A shallow site on a helix is hard to grip: a binder has to cover exposed nonpolar side chains without stranding the polar groups around them. That is the problem posed by this target, an AraC family transcriptional regulator from Hydrogenophaga sp. BPS33 (the sequence may be just one domain). All structures and binding effects described here are computed, and none is measured.

Target: MPSFSAFRLQSLMEGYDEVLEHRWEPRTFRDMHAQPFAAKAVVASGEMWLTVGDLTRQLRAGDSFEIERDVPYAERYGAEGAVCWVARRHG

Starting design, an 86-residue minibinder: MSQFERDIEELFRMYDDAEEKLDGHMEMIRNALEMLRKLGGRATVRQLRIARDFIREQVRQMPEVDENFARRVIAKLREMIRRREQ

The predicted pose of the binder on its target:
């Protein structure tokens, strides 16, 4: 798995404008919500479940996902929490 | 050979001449230069600035840095940016 620095460089070069590392507490649940920006993320450690529409995917370390602007999603984090690397594109 | 291709070749010669190749920061610098090489003439001023700033950050984090390498690489990237802004 690449480092956060590698993820940040790649994301900025691709046009993302904000890159951060987010540490999620065990069993955190974020019900359906949408953001006014596009995002991509990599699960760096731990696991999560991502729900878009009617479909839920389990994501573990090394897995990634992308959410387009204004698309609703929900997220649930595993018993050990998770660390995610997130890139956002506001334009 | 385009001017951009000559500039990229020069940056890689500077990298090849540097002594700290086994440092993880140097690997990240090489990766940034490789991304510019792959973009070729399509590299934008924004992407050049991202690479410059990223490389500067890597250099800052190195416990020992080849100062000649650091100065030359950053100066070359500034030159490439300046030409695009004219």
């Amino acid at each position: 798995m690449p480092s956060f620095s590698a993820f940040r460089l790649q994301s900025l070069m691709e046009g993302y404008d904000e890159v951060l590392e987010h540490r999620w507490e065990p069993r955190t649940f974020r019900d359906m919500h949408a953001q006014p920006f596009a995002a991509k993320a990599v699960v760096a450690s731990g696991e999560m479940w991502l729900t878009v529409g009617d479909l839920t995917r389990q994501l573990r370390a090394g897995d990634s996902f992308e959410i387009e602007r204004d698309v609703p999603y929900a997220e649930r984090y595993g018993a050990e929490g998770a660390v995610c690397w997130v890139a956002r594109r506001h334009g | 050979m385009s001017q951009f291709e000559r500039d990229i070749e020069e940056l890689f010669r500077m990298y090849d001449d540097a002594e700290e190749k086994l440092d993880g920061h140097m690997e990240m610098i090489r990766n940034a230069l490789e991304m510019l090489r792959k973009l070729g003439g399509r590299a934008t001023v924004r992407q050049l600035r991202i690479a410059r700033d990223f490389i500067r950050e890597q250099v800052r984090q190195m416990p020992e840095v080849d100062e000649n390498f650091a100065r030359r690489v950053i100066a070359k990237l500034r030159e490439m940016i300046r030409r695009r802004e004219q």

The target presents Leu9, Leu12 and Met13 among smaller or polar neighbors, and the binder meets them with its second and third helices. Each candidate makes one swap in the running best, which at first is the starting design.

What does F54L do on the binder's third helix, where Phe54 rests against the target's Ser5 and Leu9?

Result: Predicted binding is far weaker, and the model finds no reliable placement for the binder. Leucine is nonpolar, but may lack the broad face needed here.

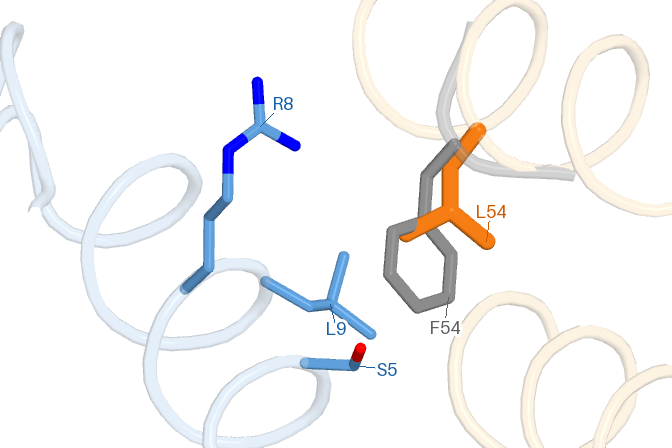
F54L beside the target's Ser5, Arg8 and Leu9, with the old side chain gray, the new one orange and target residues blue. Throughout, dashed lines are the polar contacts of just the one model drawn; some don't hold up in repeat predictions, and the text doesn't count them.

How does F54Y fare, adding a hydroxyl to the ring that covers the target's Ser5 and Leu9?

Result: The calculation strongly disfavors it, and the docking becomes uncertain. The hydroxyl may lack room or a polar partner.

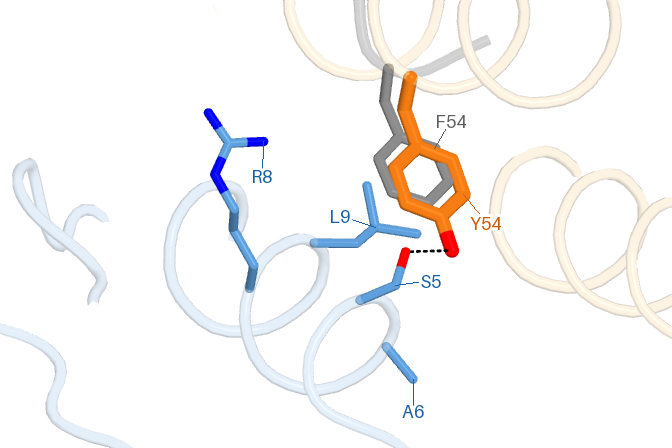
F54Y with the target's Ser5, Ala6, Arg8 and Leu9.

And F54W, which sets a larger ring system against the same target residues?

Result: Predicted binding is again far weaker, with no dependable arrangement. The position seems to select for shape as well as aromatic character.

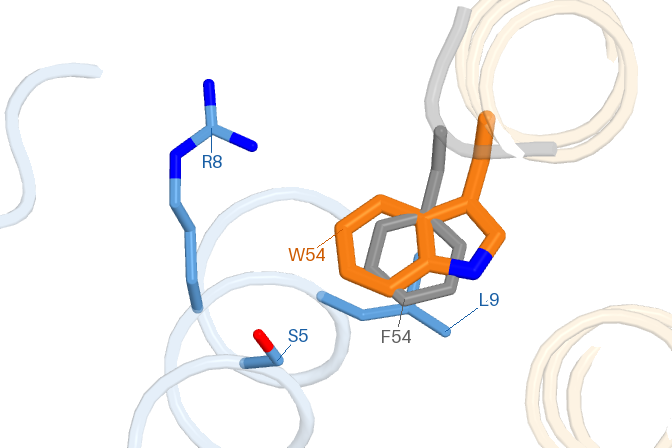
F54W near the target's Ser5, Arg8 and Leu9.

On the binder's second helix, Met28 lies against the target's Ser5 and Ala6. What follows from M28I?

Result: Predicted binding is weaker. Ile28 only grazes Ser5, and its branch next to the backbone may suit this helical position poorly.

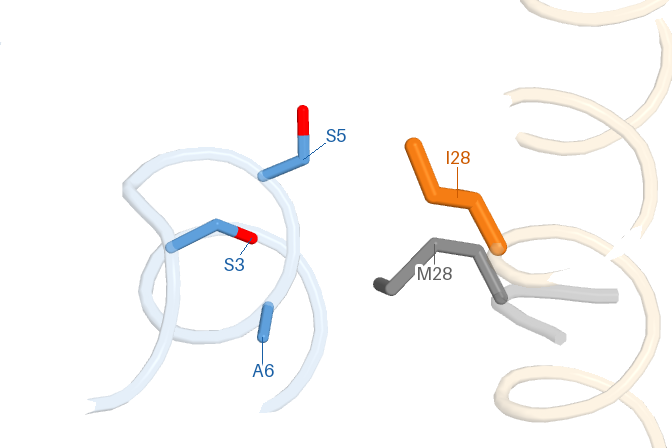
M28I with the target's Ser3, Ser5 and Ala6.

What happens when A32G removes the binder methyl group that brushes the target's Leu9?

Result: The swap is heavily disfavored by the calculation, which cannot settle on a complex. Glycine probably loosens the second helix while also giving up a small nonpolar surface.

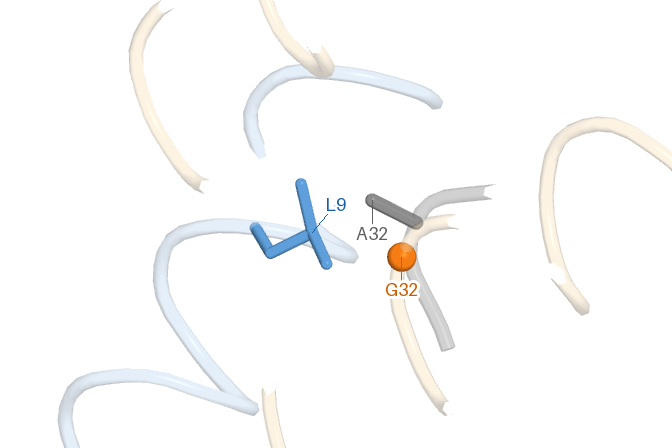
A32G and the target's Leu9.

How does M28V compare with the methionine that reaches the target's Ser5 and Ala6?

Result: Predicted binding is weaker. Val28 makes no lasting contact with the target, and it shares isoleucine's potentially awkward branching.

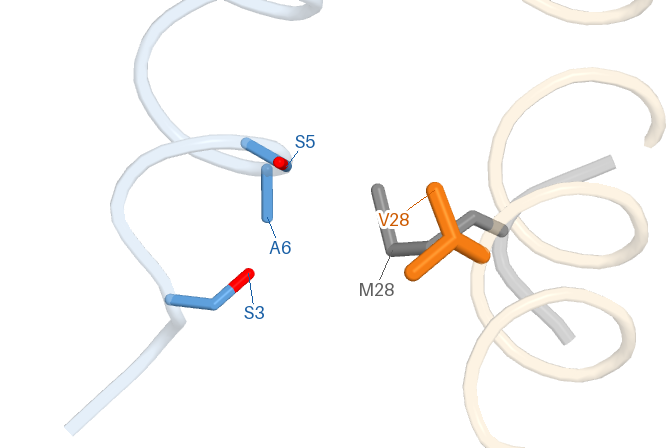
M28V beside the target's Ser3, Ser5 and Ala6.

What if M28F replaces that methionine, next to the target's Ser5 and Ala6, with a ring?

Result: Predicted binding is about the same, and Met28 stays. Phe28 also lacks a steady target contact, so lost contacts alone cannot explain the isoleucine and valine results.

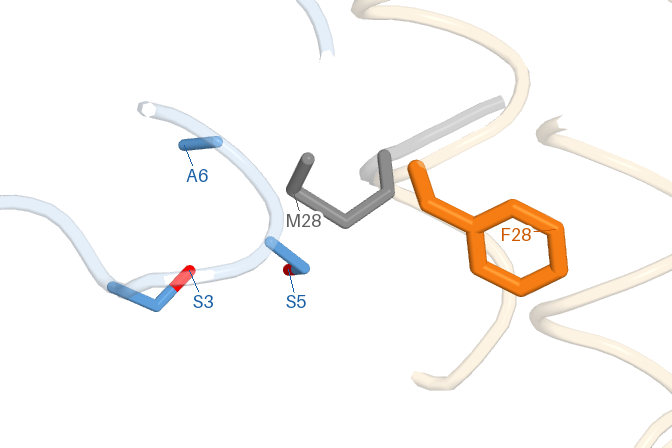
M28F near the target's Ser3, Ser5 and Ala6.

The binder's Leu33, on the second helix, has no consistent contact with the target. What does L33I bring?

Result: The calculation shows no real preference, so leucine remains. Ile33 likewise stays off the interface, which may be why the change of shape is tolerated.

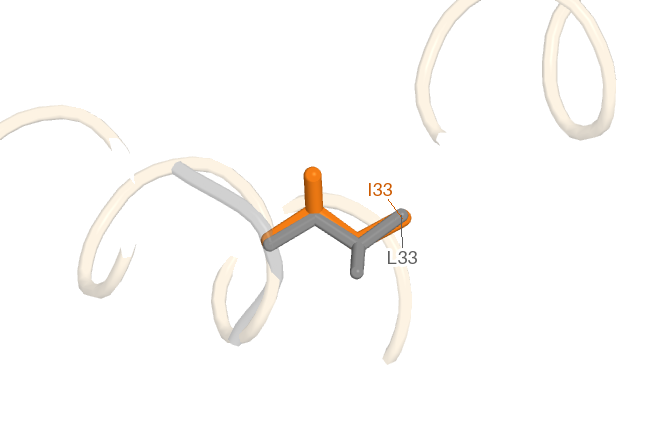
L33I, with no target residue close enough to be drawn.

What comes of F54I, exchanging the ring over the target's Ser5 and Leu9 for a branched chain?

Result: Predicted binding is far weaker, and the binder's position becomes unreliable. As with leucine, nonpolar character alone seems insufficient.

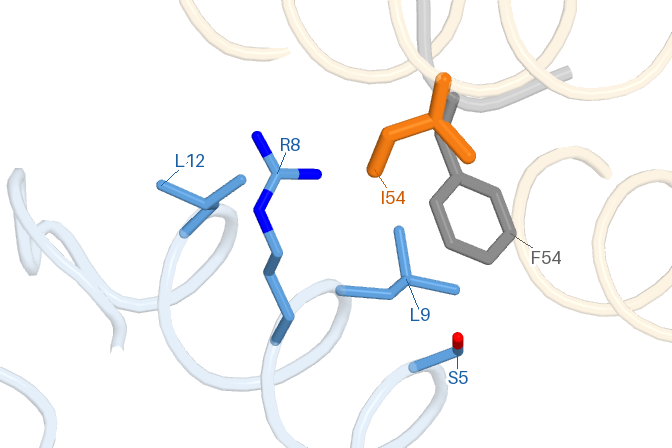
F54I with the target's Ser5, Arg8, Leu9 and Leu12.

The binder's Leu39, further along the second helix, lightly touches the target's Met13. How does L39Q fare?

Result: It is strongly disfavored by the calculation, with no trustworthy docking. So light a contact hardly explains this; the leucine may also help hold the binder's helices together, a job ill suited to a polar amide.

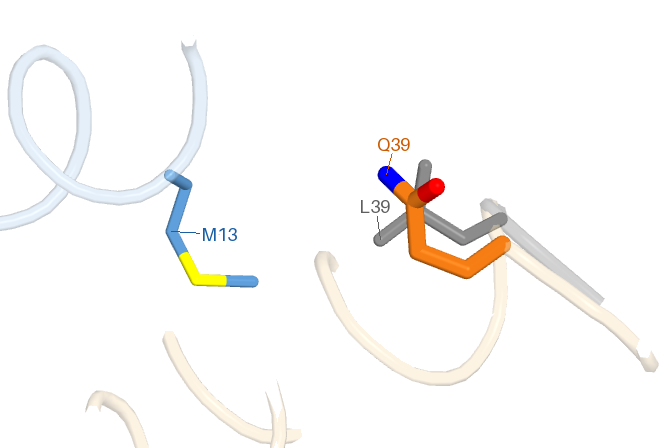
L39Q and the target's Met13.

On the binder's third helix, Ile50 nestles against the target's Leu12 and Met13. What does I50L do?

Result: Predicted binding is far weaker, and no convincing complex emerges. The two side chains are isomers, so the likely cause is shape: leucine branches farther from the backbone and may crowd this spot.

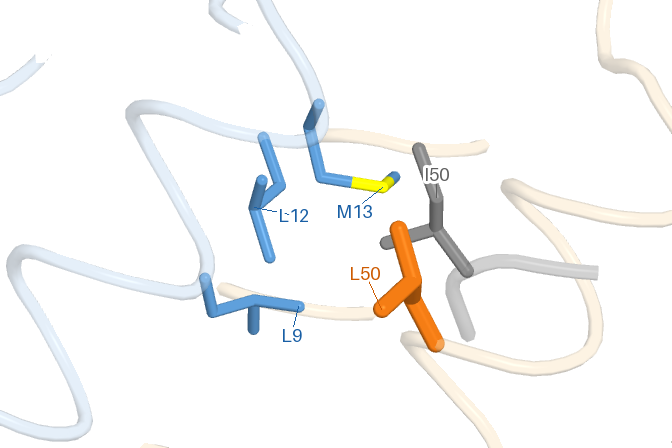
I50L beside the target's Leu9, Leu12 and Met13.

What about N31Q, which lengthens a second-helix residue of the binder that has no steady target contact?

Result: Predicted binding is stronger, and this candidate becomes the running best. Gln31 grazes the target's Ala6 and Leu9, while the binder's Ala32 now sits firmly against Leu9. Glutamine reaches farther and favors helices more than asparagine does, and either property could help seat this helix.

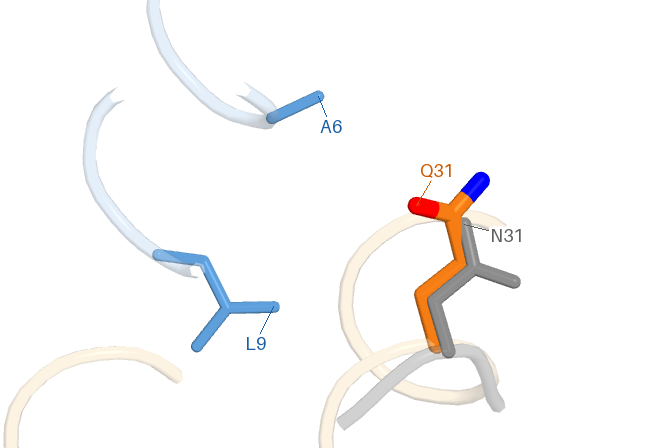
N31Q with the target's Ala6 and Leu9.

With Gln31 carried forward, what does I74V do on the binder's fourth helix, where Ile74 has no regular target contact?

Result: Predicted binding is essentially unchanged, and the swap is not kept. Val74 is also clear of the target, and the fold apparently tolerates losing one carbon here.

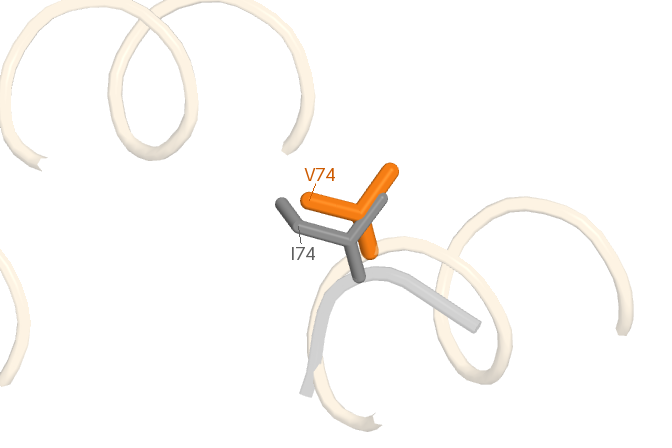
I74V, with no target residue near enough to show.

The binder's Ala32 now presses on the target's Leu9. What is the effect of A32Q?

Result: The calculation strongly disfavors it and cannot place the binder reliably. A long polar side chain probably fits badly where a methyl group meets leucine.

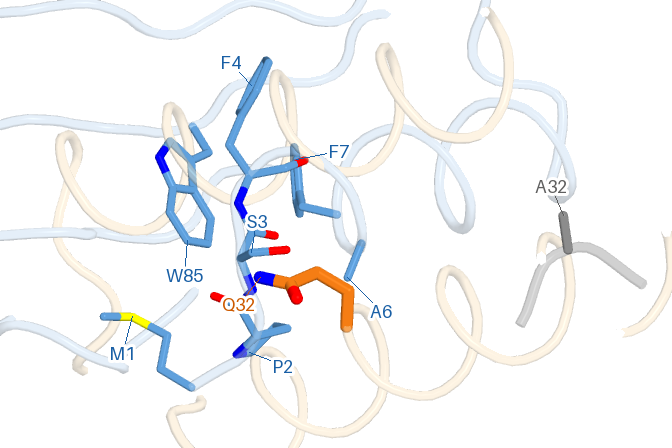
A32Q laid onto the earlier design's pose, with the target's Met1, Pro2, Ser3, Phe4, Ala6, Phe7 and Trp85.

How does A32M fare in place of the same methyl group against the target's Leu9?

Result: Predicted binding is weaker, though the loss is smaller than with glutamine. Met32 still meets Leu9, but the binder's Phe54 loses its contact with the target's Ser5. Nonpolar chemistry seems to suit the spot, while the added bulk may shift the binder.

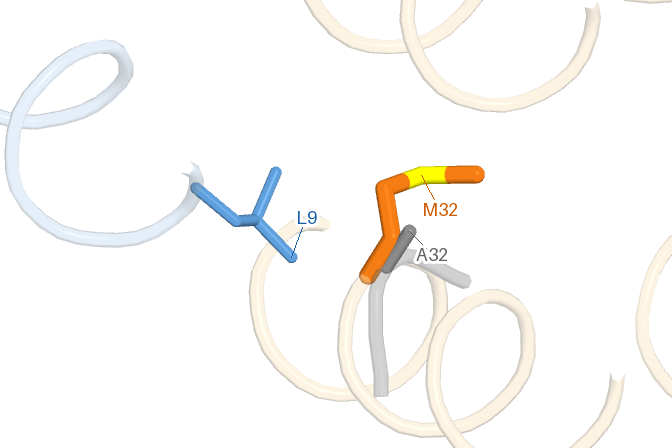
A32M and the target's Leu9.

The binder's Gln47, on the third helix, lies against the target's Met13 and hydrogen-bonds to its backbone. What does Q47V change?

Result: Predicted binding is far weaker. Val47 still touches Met13, but the hydrogen bond is gone, as is the one from the binder's Arg46 to the backbone of the target's Tyr16. Nonpolar contact apparently cannot replace this polar anchoring.

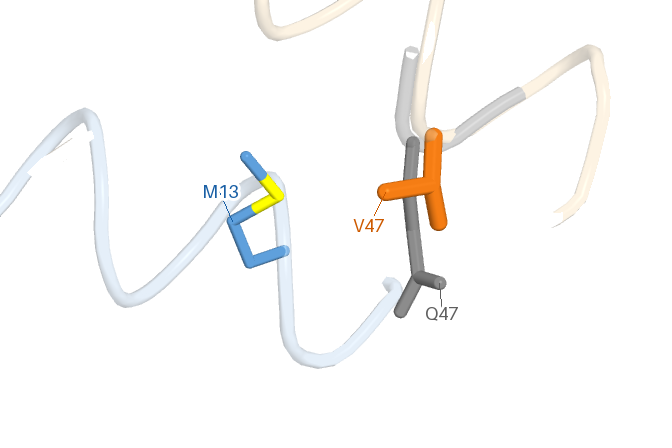
Q47V beside the target's Met13.

What happens when F54Q puts an amide in place of the ring on the target's Ser5 and Leu9?

Result: It is sharply disfavored by the calculation, leaving the docking unresolved. Glutamine offers neither the flat shape nor the nonpolar surface that phenylalanine seems to supply.

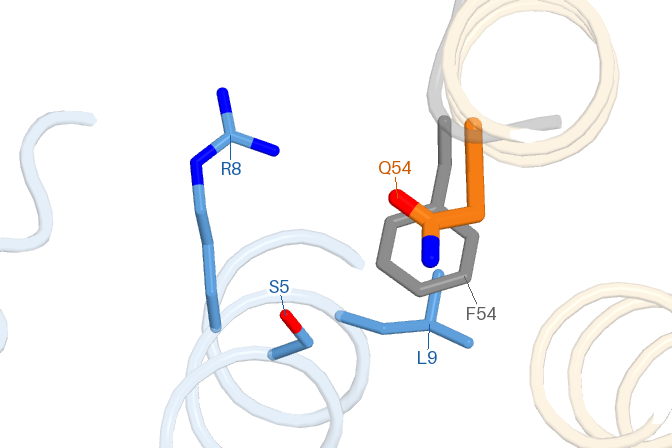
F54Q with the target's Ser5, Arg8 and Leu9.

What does I50V do, trimming one carbon from the binder side chain that meets the target's Leu12 and Met13?

Result: Predicted binding is stronger, making this the running best. Val50 keeps both contacts, and the binder's Arg46 trades its hydrogen bond with the backbone of the target's Tyr16 for one with that of Met13. Unlike leucine, valine retains isoleucine's branch next to the backbone, and its smaller size may let the helix settle more comfortably.

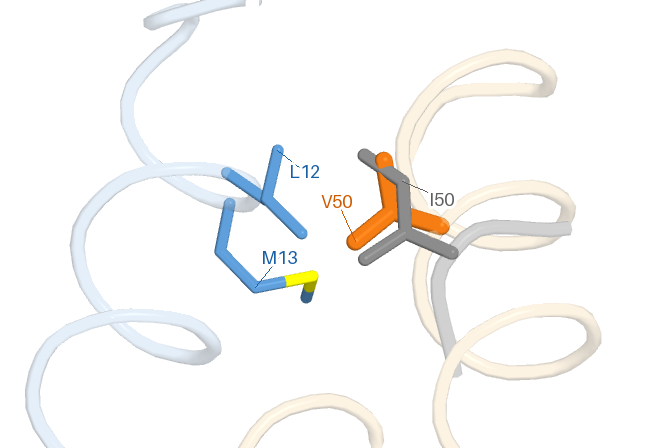
I50V near the target's Leu12 and Met13.

The best design overall combines N31Q and I50V. Its predicted binding is far stronger than that of the start, and its interface is modelled with confidence.

Final design: MSQFERDIEELFRMYDDAEEKLDGHMEMIRQALEMLRKLGGRATVRQLRVARDFIREQVRQMPEVDENFARRVIAKLREMIRRREQ

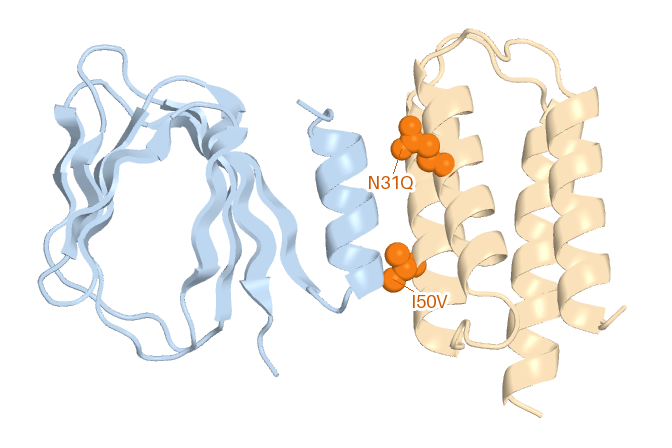
The whole final complex, with the target pale blue, the binder pale orange and the side chains that differ from the start as orange spheres.

For this target, the predictions favor a closely fitted nonpolar surface with polar anchors at its edge. Around the target's Leu9, the binder needs phenylalanine at 54 and alanine at 32, and glutamine is preferred to asparagine at 31. The binder's Met28 covers Ser5, Ala6 and Leu9, although phenylalanine did about as well when tried. Against the target's Leu12 and Met13, compact valine is favored at 50, with a nonpolar leucine nearby at 39.

At the edge, the binder's Arg46 and Gln47 hydrogen-bond to the target's backbone, arginine at Leu12 and Met13 and glutamine at Met13. In the final model, the binder's Met35 also spans the target's Leu9, Gln10 and Met13, and its Glu57 forms a salt bridge with the target's Arg8. Positions 35, 46 and 57 were never varied, so their importance is untested.

The calculations argue against every replacement tried for the binder's Phe54, and against glycine or long side chains at 32, isoleucine or valine at 28, glutamine at 39, leucine at 50 and valine at 47.